The target is a cupin type-2 domain-containing protein from Bacteroidota.

Target sequence: MEKITNPNVKLLAKGELFNAKQMAAKAGELLPKHKANKESVLVVLEGECVLTLADTEHTLKQGDSFIVPSEIVHQIKVVKDFRAVHIMTNDIEFKFFK

Starting binder: GQELAEMLAFAEFILNSLKLDVEAPKQKRAIKRAIRKIQALKNAVEAAASVTERERRRTLAKGRKILRKLHKAVSSRTVKREIENAIEFLAQ

Structure prediction before any mutation:
């Protein structure tokens, strides 16, 4: 029933080691389930989401920062129109799941 | 059908993210072309009333072929690895 929606993603900054990308999505959207081989930082600029890791859920609101752990499948459900910055190393690799 | 469209949407998402990471104009254009081809496959799946197992296998094979061609067109080891991950995703 619930459709997976890709977030709107835009490159904000890229250095030698790190890049920062903005993610945006609308209330009610369920974003793709995935994991990465390295940890990353998610900073919520606007809105609210629930980030589901394995057995835990984390509500993230404007101003919150979160360390997304490596090798753990996670998924974001958007609660209020959402905009965030995702900071990662340039060599991070993602795998996506159904 | 819906599961197949979701797999193609994930492949499309991977390529859109990869496009942001590639600076070389020719390689970025190659990624854009691959995205359009994946979108066309996804659109055809979404328009179909139903999809047989043979049609599913054929569609995924077409998706993997698009990605293998892109793999040859890019030069970075990291970019190549991400394309390989997308190919593996479409293999199941």
């Amino acid at each position: 029933m619930e459709k997976i929606t890709n977030p709107n993603v835009k490159l904000l900054a890229k250095g030698e080691l790190f890049n920062a990308k903005q993610m945006a999505a609308k209330a009610g959207e369920l974003l793709p389930k995935h994991k990465a081989n390295k940890e990353s930082v998610l900073v919520v600029l606007e809105g609210e989401c629930v980030l589901t890791l394995a057995d835990t859920e984390h509500t993230l609101k404007q101003g919150d920062s979160f360390i997304v752990p490596s090798e753990i499948v996670h998924q974001i459900k958007v609660v209020k129109d959402f905009r965030a910055v995702h900071i990662m190393t340039n060599d991070i690799e993602f795998k996506f799941f159904k | 059908g819906q599961e197949l469209a979701e797999m193609l949407a994930f492949a499309e998402f991977i390529l859109n993210s990869l496009k942001l990471d590639v600076e070389a104009p020719k390689q970025k254009r190659a990624i854009k072309r691959a995205i359009r081809k994946i979108q066309a496959l996804k659109n055809a799946v979404e328009a179909a009333a139903s999809v047989t197992e043979r049609e599913r296998r054929r569609t995924l094979a077409k998706g993997r072929k698009i990605l293998r061609k892109l793999h040859k067109a890019v030069s970075s080891r990291t970019v190549k690895r991400e394309i390989e991950n997308a190919i593996e995703f479409l293999a199941q």

All structures and binding effects here are model predictions, and experiments might show something different.

The first candidate puts asparagine in place of Glu6, a residue on the binder's first helix that only grazes target Ile4. Versus the starting design, it is predicted to bind far better. Asn6 rests against Ile4 and hydrogen-bonds to the backbone of target Glu2 and Ile4, while binder Gln2 and Glu3 gain contact with target Lys3 and Met1, respectively. An amide can both donate and accept hydrogen bonds, which probably suits this exposed loop backbone. This candidate becomes the working design.

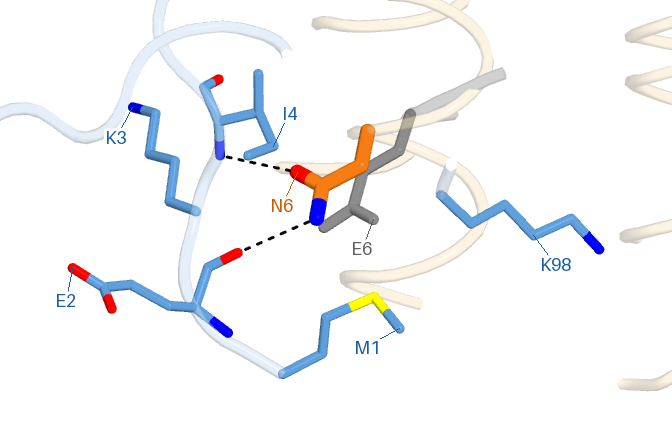
Asparagine (orange) in place of binder Glu6 (gray), with target Met1, Glu2, Lys3, Ile4 and Lys98 in blue. Here and below, any dashes link polar atoms that lie close in one sampled model; some don't hold up in repeat predictions, and the text doesn't count them.

Next is proline in place of Leu20, which lies further along the first helix against target Val9, Lys10 and Lys21. The prediction places it far below the working design. Pro20 touches only target Leu11, and new contacts elsewhere, including a salt bridge from binder Glu46 to target Lys3, do not compensate. Proline likely both strains the helix and covers less of the target strand. Leu20 stays.

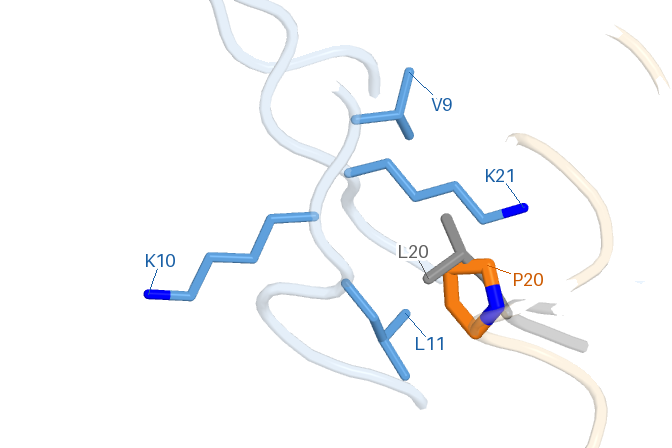
Proline in place of binder Leu20, with target Val9, Lys10, Leu11 and Lys21.

Serine goes in place of Phe10, whose ring projects from the first helix onto target Ile4, Pro32, Phe96, Phe97 and Lys98. The binder carrying it is predicted to outperform the working design by a wide margin. Ser10 keeps only the Phe96 contact, and binder Glu3 loses its salt bridge to target Lys98, but binder Asn85 now hydrogen-bonds to the backbone of target Phe94 and leans on Lys95. The bulky ring may have kept the target's C-terminal segment from settling against the binder. Ser10 is carried forward.

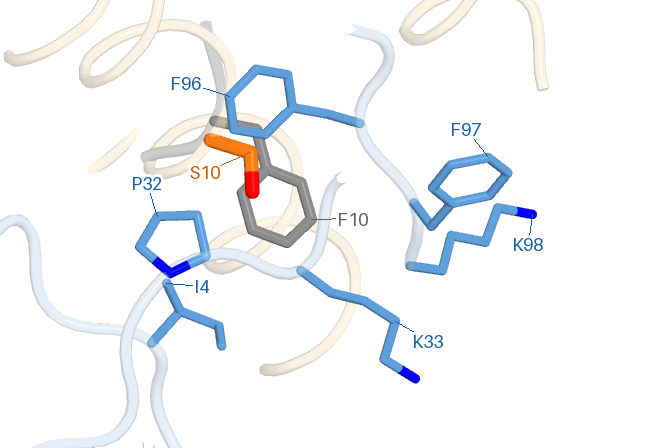
Serine in place of binder Phe10, with target Ile4, Pro32, Lys33, Phe96, Phe97 and Lys98.

On the fourth helix, the next candidate has isoleucine in place of Phe89, which lies against target Phe96, Phe97 and Lys98. The computed verdict: probably a much worse binder. Ile89 reaches only Phe96. Salt bridges appear elsewhere, but binder Asn85 loses contact with target Lys95, and the backbone of binder Asp21 loses its hydrogen bond to target Lys14. A short, branched side chain apparently cannot span the surface that the ring covers. Phe89 is retained.

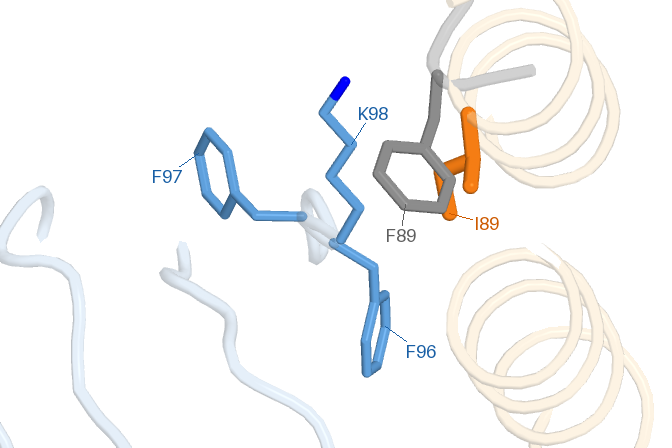
Isoleucine in place of binder Phe89, with target Phe96, Phe97 and Lys98.

Methionine is tried in place of Leu20, which in the working design touches target Val9, Lys10, Leu11 and Lys21. Predicted binding worsens. Met20 meets the same residues, and the only contact lost is a distant hydrogen bond from binder Glu12 to target Asn6, so the contacts explain little. Leucine may simply fit this patch more snugly than flexible methionine, and it stays.

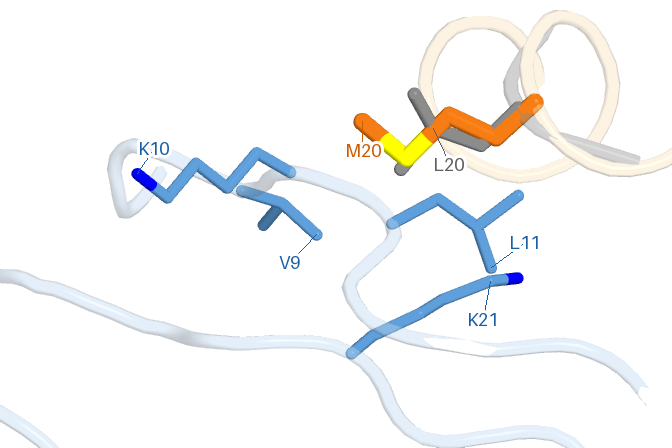
Methionine in place of binder Leu20, with target Val9, Lys10, Leu11 and Lys21.

The next substitution is lysine in place of Asn6, which hydrogen-bonds to the backbone of target Glu2 and Ile4 and rests on Lys3 and Ile4. Versus the working design, it is expected to bind far worse. Lys6 still touches Ile4, but the hydrogen bonds vanish, as do the contacts of binder Gln2 and Glu3 with the target's N-terminus. Glutamate and lysine both trail asparagine, suggesting that the short amide matters more than either charge. Asn6 is kept.

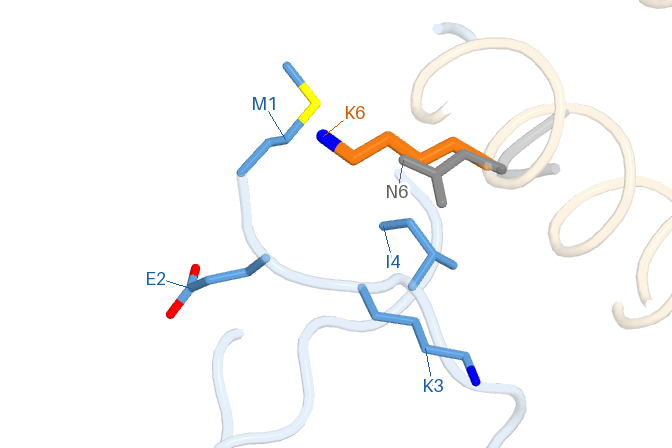
Lysine in place of binder Asn6, with target Met1, Glu2, Lys3 and Ile4.

Lysine then goes in place of Arg81, a fourth-helix residue that lies along target Glu93 and forms a salt bridge with it. The model places this candidate about level with the working design. Lys81 touches Glu93 without the salt bridge, and binder Asn85 and Phe89 lose contact with target Lys95 and Lys98, respectively. The bridge seems to contribute little, though Arg81 remains.

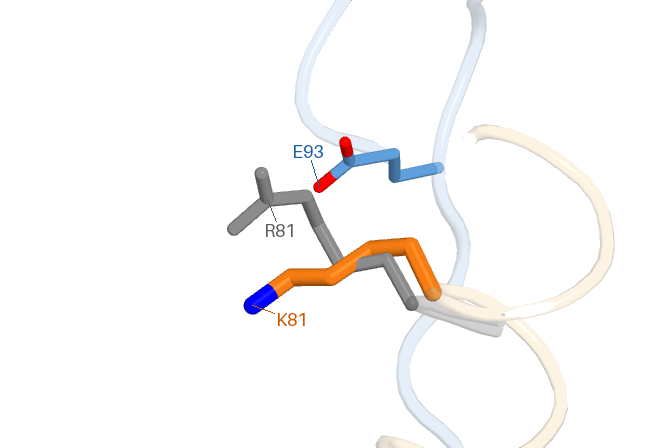
Lysine in place of binder Arg81, with target Glu93.

One position along comes asparagine in place of Glu82, which touches target Glu93 and hydrogen-bonds to the backbone of Phe94. This binder outperforms the working design in predicted binding. Asn82 bonds to the backbone of target Ile92 as well as Phe94. Binder Ile14 also gains contact with target Phe94, and the backbone of binder Ser17 bonds to target Lys21. The amide probably matches this stretch of backbone better, and removing a negative charge beside Glu93 may help. Asn82 joins the working design.

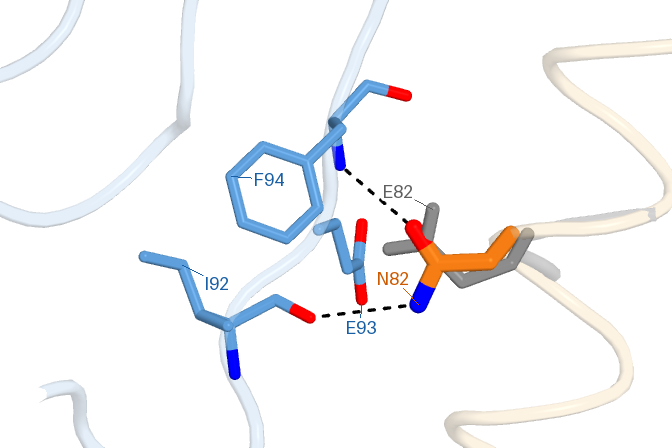
Asparagine in place of binder Glu82, with target Ile92, Glu93 and Phe94.

Near the start of the first helix, glycine is tried in place of Glu3, which touches target Met1 and Lys98. The computed verdict: probably a neutral change. Gly3 merely brushes Met1, so the glutamate's contacts appear dispensable. The substitution is not adopted.

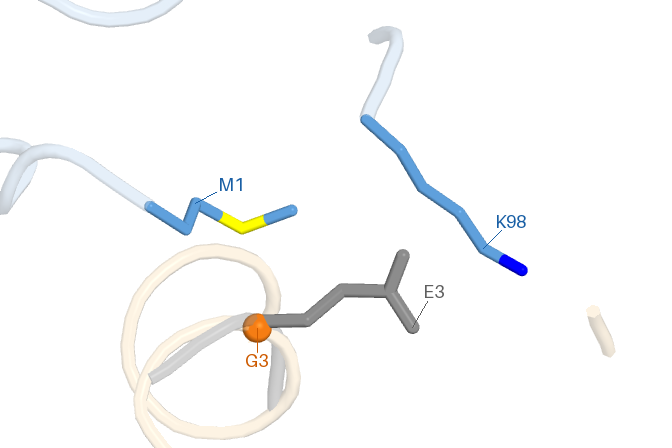
Glycine in place of binder Glu3, with target Met1 and Lys98.

On the second helix, tyrosine goes in place of Lys42, which has only glancing contact with target Asn6. Predicted binding holds. Tyr42 just skims target Lys3, and binder Glu12 loses its hydrogen bond to target Asn6. The position is probably too peripheral to matter much, and Lys42 stays.

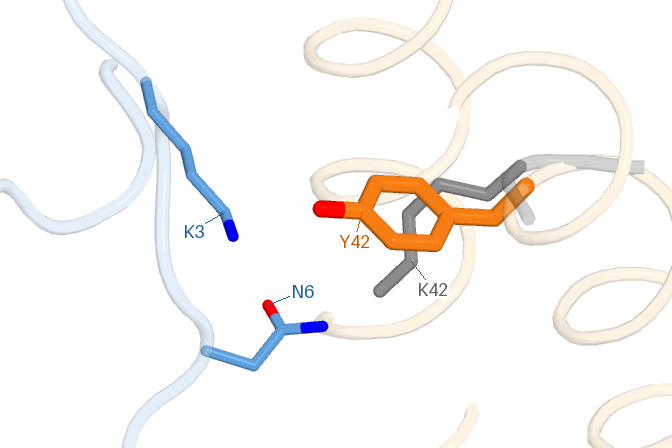
Tyrosine in place of binder Lys42, with target Lys3 and Asn6.

Next comes tyrosine in place of Phe13, in the middle of the first helix. The phenylalanine ring sits against target Pro7, Pro32 and Phe96, and its backbone hydrogen-bonds to target Asn6. Versus the working design, the candidate is predicted to bind about equally well. Tyr13 loses that bond but keeps the ring contacts, which suggests that aromatic packing is the main job here. Phe13 remains.

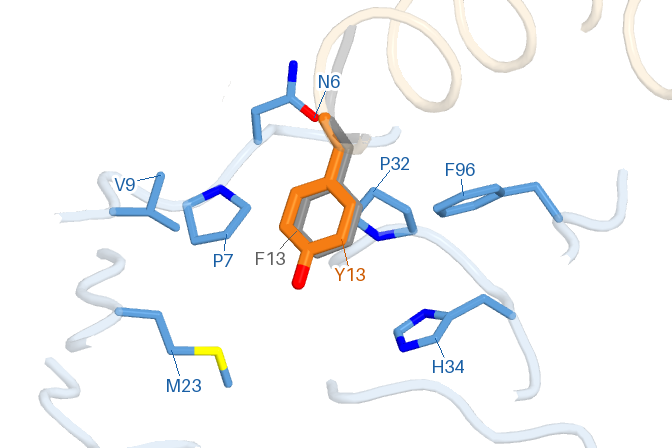
Tyrosine in place of binder Phe13, with target residues including Asn6, Pro7, Pro32 and Phe96.

Beside it, methionine goes in place of Ile14, which contacts target Phe94 and Phe96. The prediction puts it roughly level with the working design. Met14 touches only Phe96, so a hydrophobic contact with that ring may be enough. Ile14 is kept.

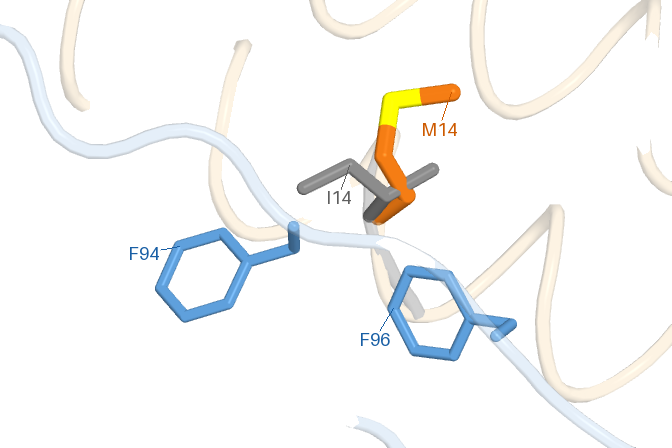
Methionine in place of binder Ile14, with target Phe94 and Phe96.

The next candidate has valine in place of Asn82, the fourth-helix amide bonded to the backbone of target Ile92 and Phe94. This binder is predicted to underperform the working design. Val82 simply rests against target Glu93, and the contacts that binder Ile14 and Ser17 gained with asparagine disappear. Valine's side chain cannot form hydrogen bonds, which likely leaves this part of the target backbone less well held. Asn82 stays.

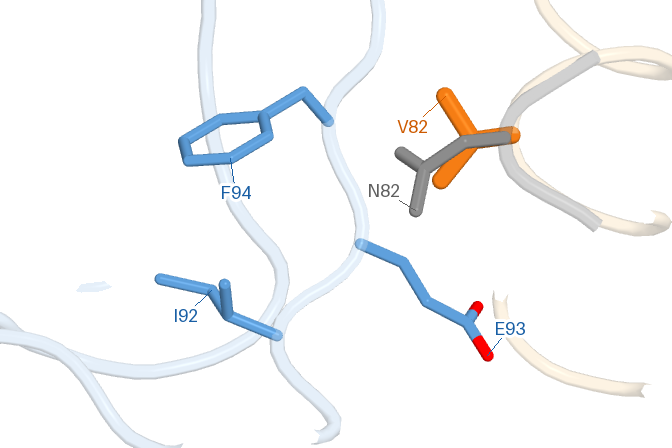
Valine in place of binder Asn82, with target Ile92, Glu93 and Phe94.

Back on the first helix, leucine is tried in place of Glu12, which touches and hydrogen-bonds to target Asn6. The computed verdict: probably no real change. Leu12 hardly reaches that asparagine and cannot bond to it. The bond may be worth little because water can satisfy the same groups. Glu12 is retained.

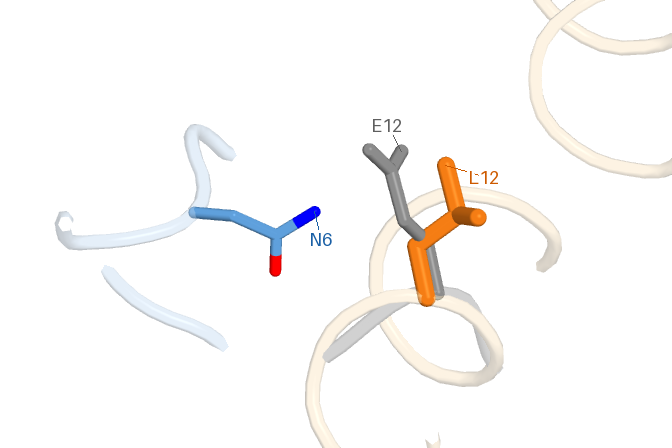
Leucine in place of binder Glu12, with target Asn6.

Valine in place of Ile14 shortens the side chain that meets target Phe94 and Phe96. Modelled binding holds. Like methionine, Val14 keeps Phe96 and gives up Phe94, supporting the idea that this position accepts hydrophobic residues of several shapes. The working design is unchanged.

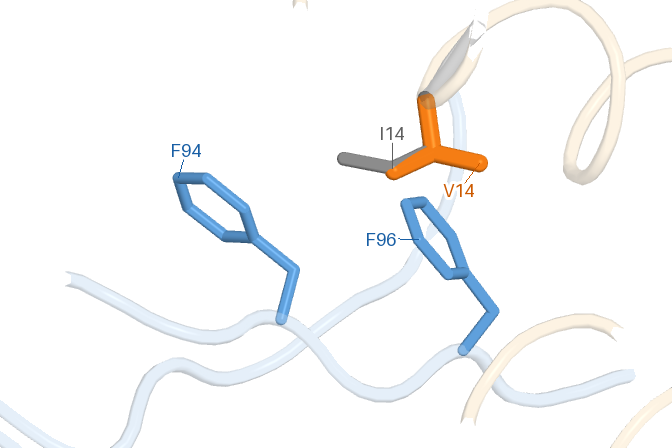
Valine in place of binder Ile14, with target Phe94 and Phe96.

A turn further along, glutamine goes in place of Ser17, which hydrogen-bonds to target Lys21 through both side chain and backbone. Versus the working design, it is expected to bind about as well. Gln17 loses those bonds and only grazes target Val9, Lys21 and Met88, so the serine's bonds do not seem essential. Ser17 remains.

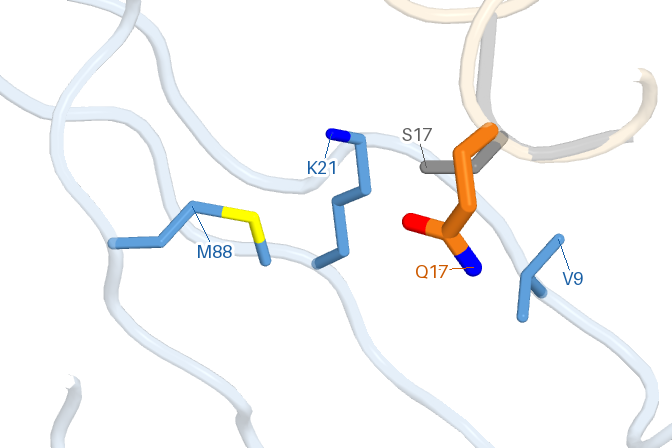
Glutamine in place of binder Ser17, with target Val9, Lys21 and Met88.

Alanine in place of Ser10 removes the hydroxyl from a first-helix residue that touches target Phe96. The model ranks it about even with the working design. Ala10 makes the same contact, suggesting that serine's predicted advantage over phenylalanine comes from its small size and owes little to its polarity. Ser10 stays.

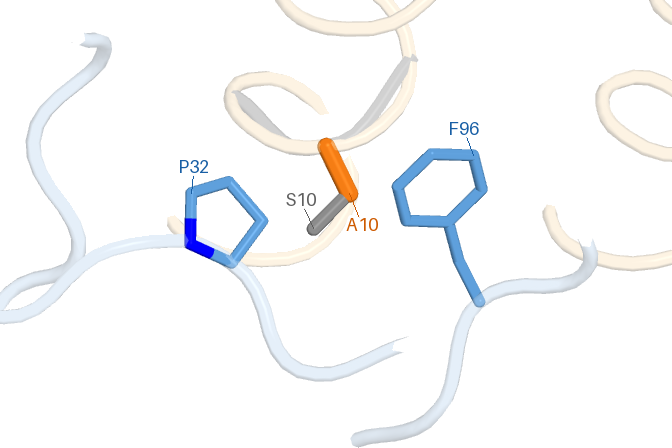
Alanine in place of binder Ser10, with target Pro32 and Phe96.

Proline is tried in place of Ser17, the first-helix hydrogen-bond partner of target Lys21. The binder carrying it falls short of the working design in predicted binding. Pro17 lies against Lys21 without bonding to it, and binder Ile14 loses contact with target Phe94. Glutamine gives up the same bonds at no evident cost, so the likelier cause is strain in the helix, since proline lacks the backbone amide hydrogen that helices rely on. Ser17 is kept.

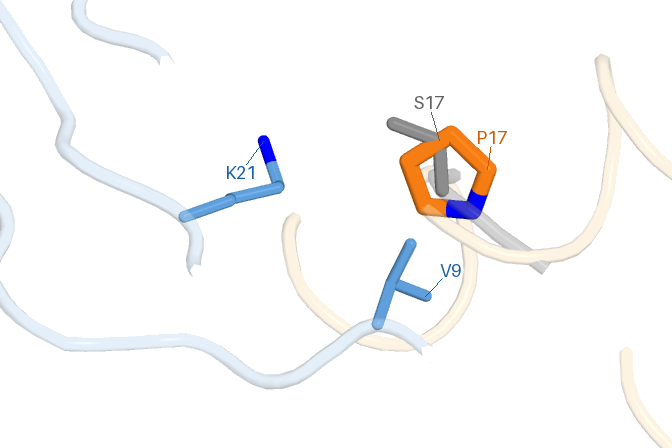
Proline in place of binder Ser17, with target Val9 and Lys21.

The best design overall has asparagine in place of Glu6, serine in place of Phe10 and asparagine in place of Glu82. It is predicted to bind far better than the starting design, and its interface is modelled with confidence.

Final binder: GQELANMLASAEFILNSLKLDVEAPKQKRAIKRAIRKIQALKNAVEAAASVTERERRRTLAKGRKILRKLHKAVSSRTVKRNIENAIEFLAQ

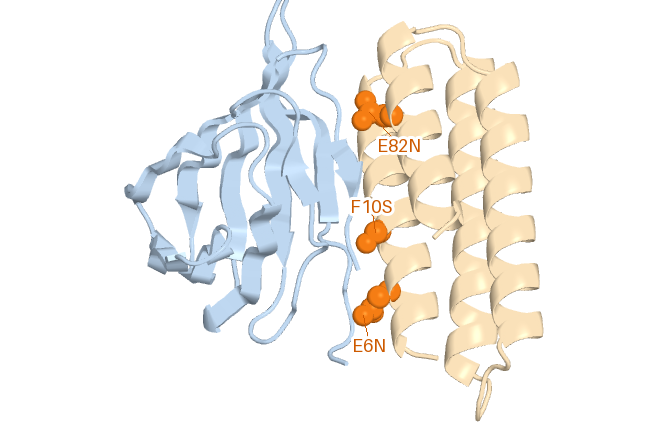
The whole final complex, with the target in pale blue, the binder in pale orange and the side chains that differ from the start as orange spheres.

The predictions favor a binder that holds the backbone near both ends of the target chain with short amides. Binder Asn6 serves target Glu2 and Ile4, and binder Asn82 serves target Ile92 and Phe94. They also favor a well-fitted, largely hydrophobic surface around target Phe96: phenylalanine at binder position 89, phenylalanine or tyrosine at 13, isoleucine, valine or methionine at 14, and a small residue such as serine or alanine at 10. Leucine is preferred at binder position 20, against the target strand from Val9 to Leu11. Binder positions 3, 12, 42 and 81 tolerate the substitutions tried, and position 17 accepts glutamine, so their side-chain contacts appear secondary.

On the binder, the predictions argue against glutamate or lysine at position 6, glutamate or valine at 82, a bulky ring at 10, isoleucine at 89, methionine at 20, and proline in the first helix at 17 or 20.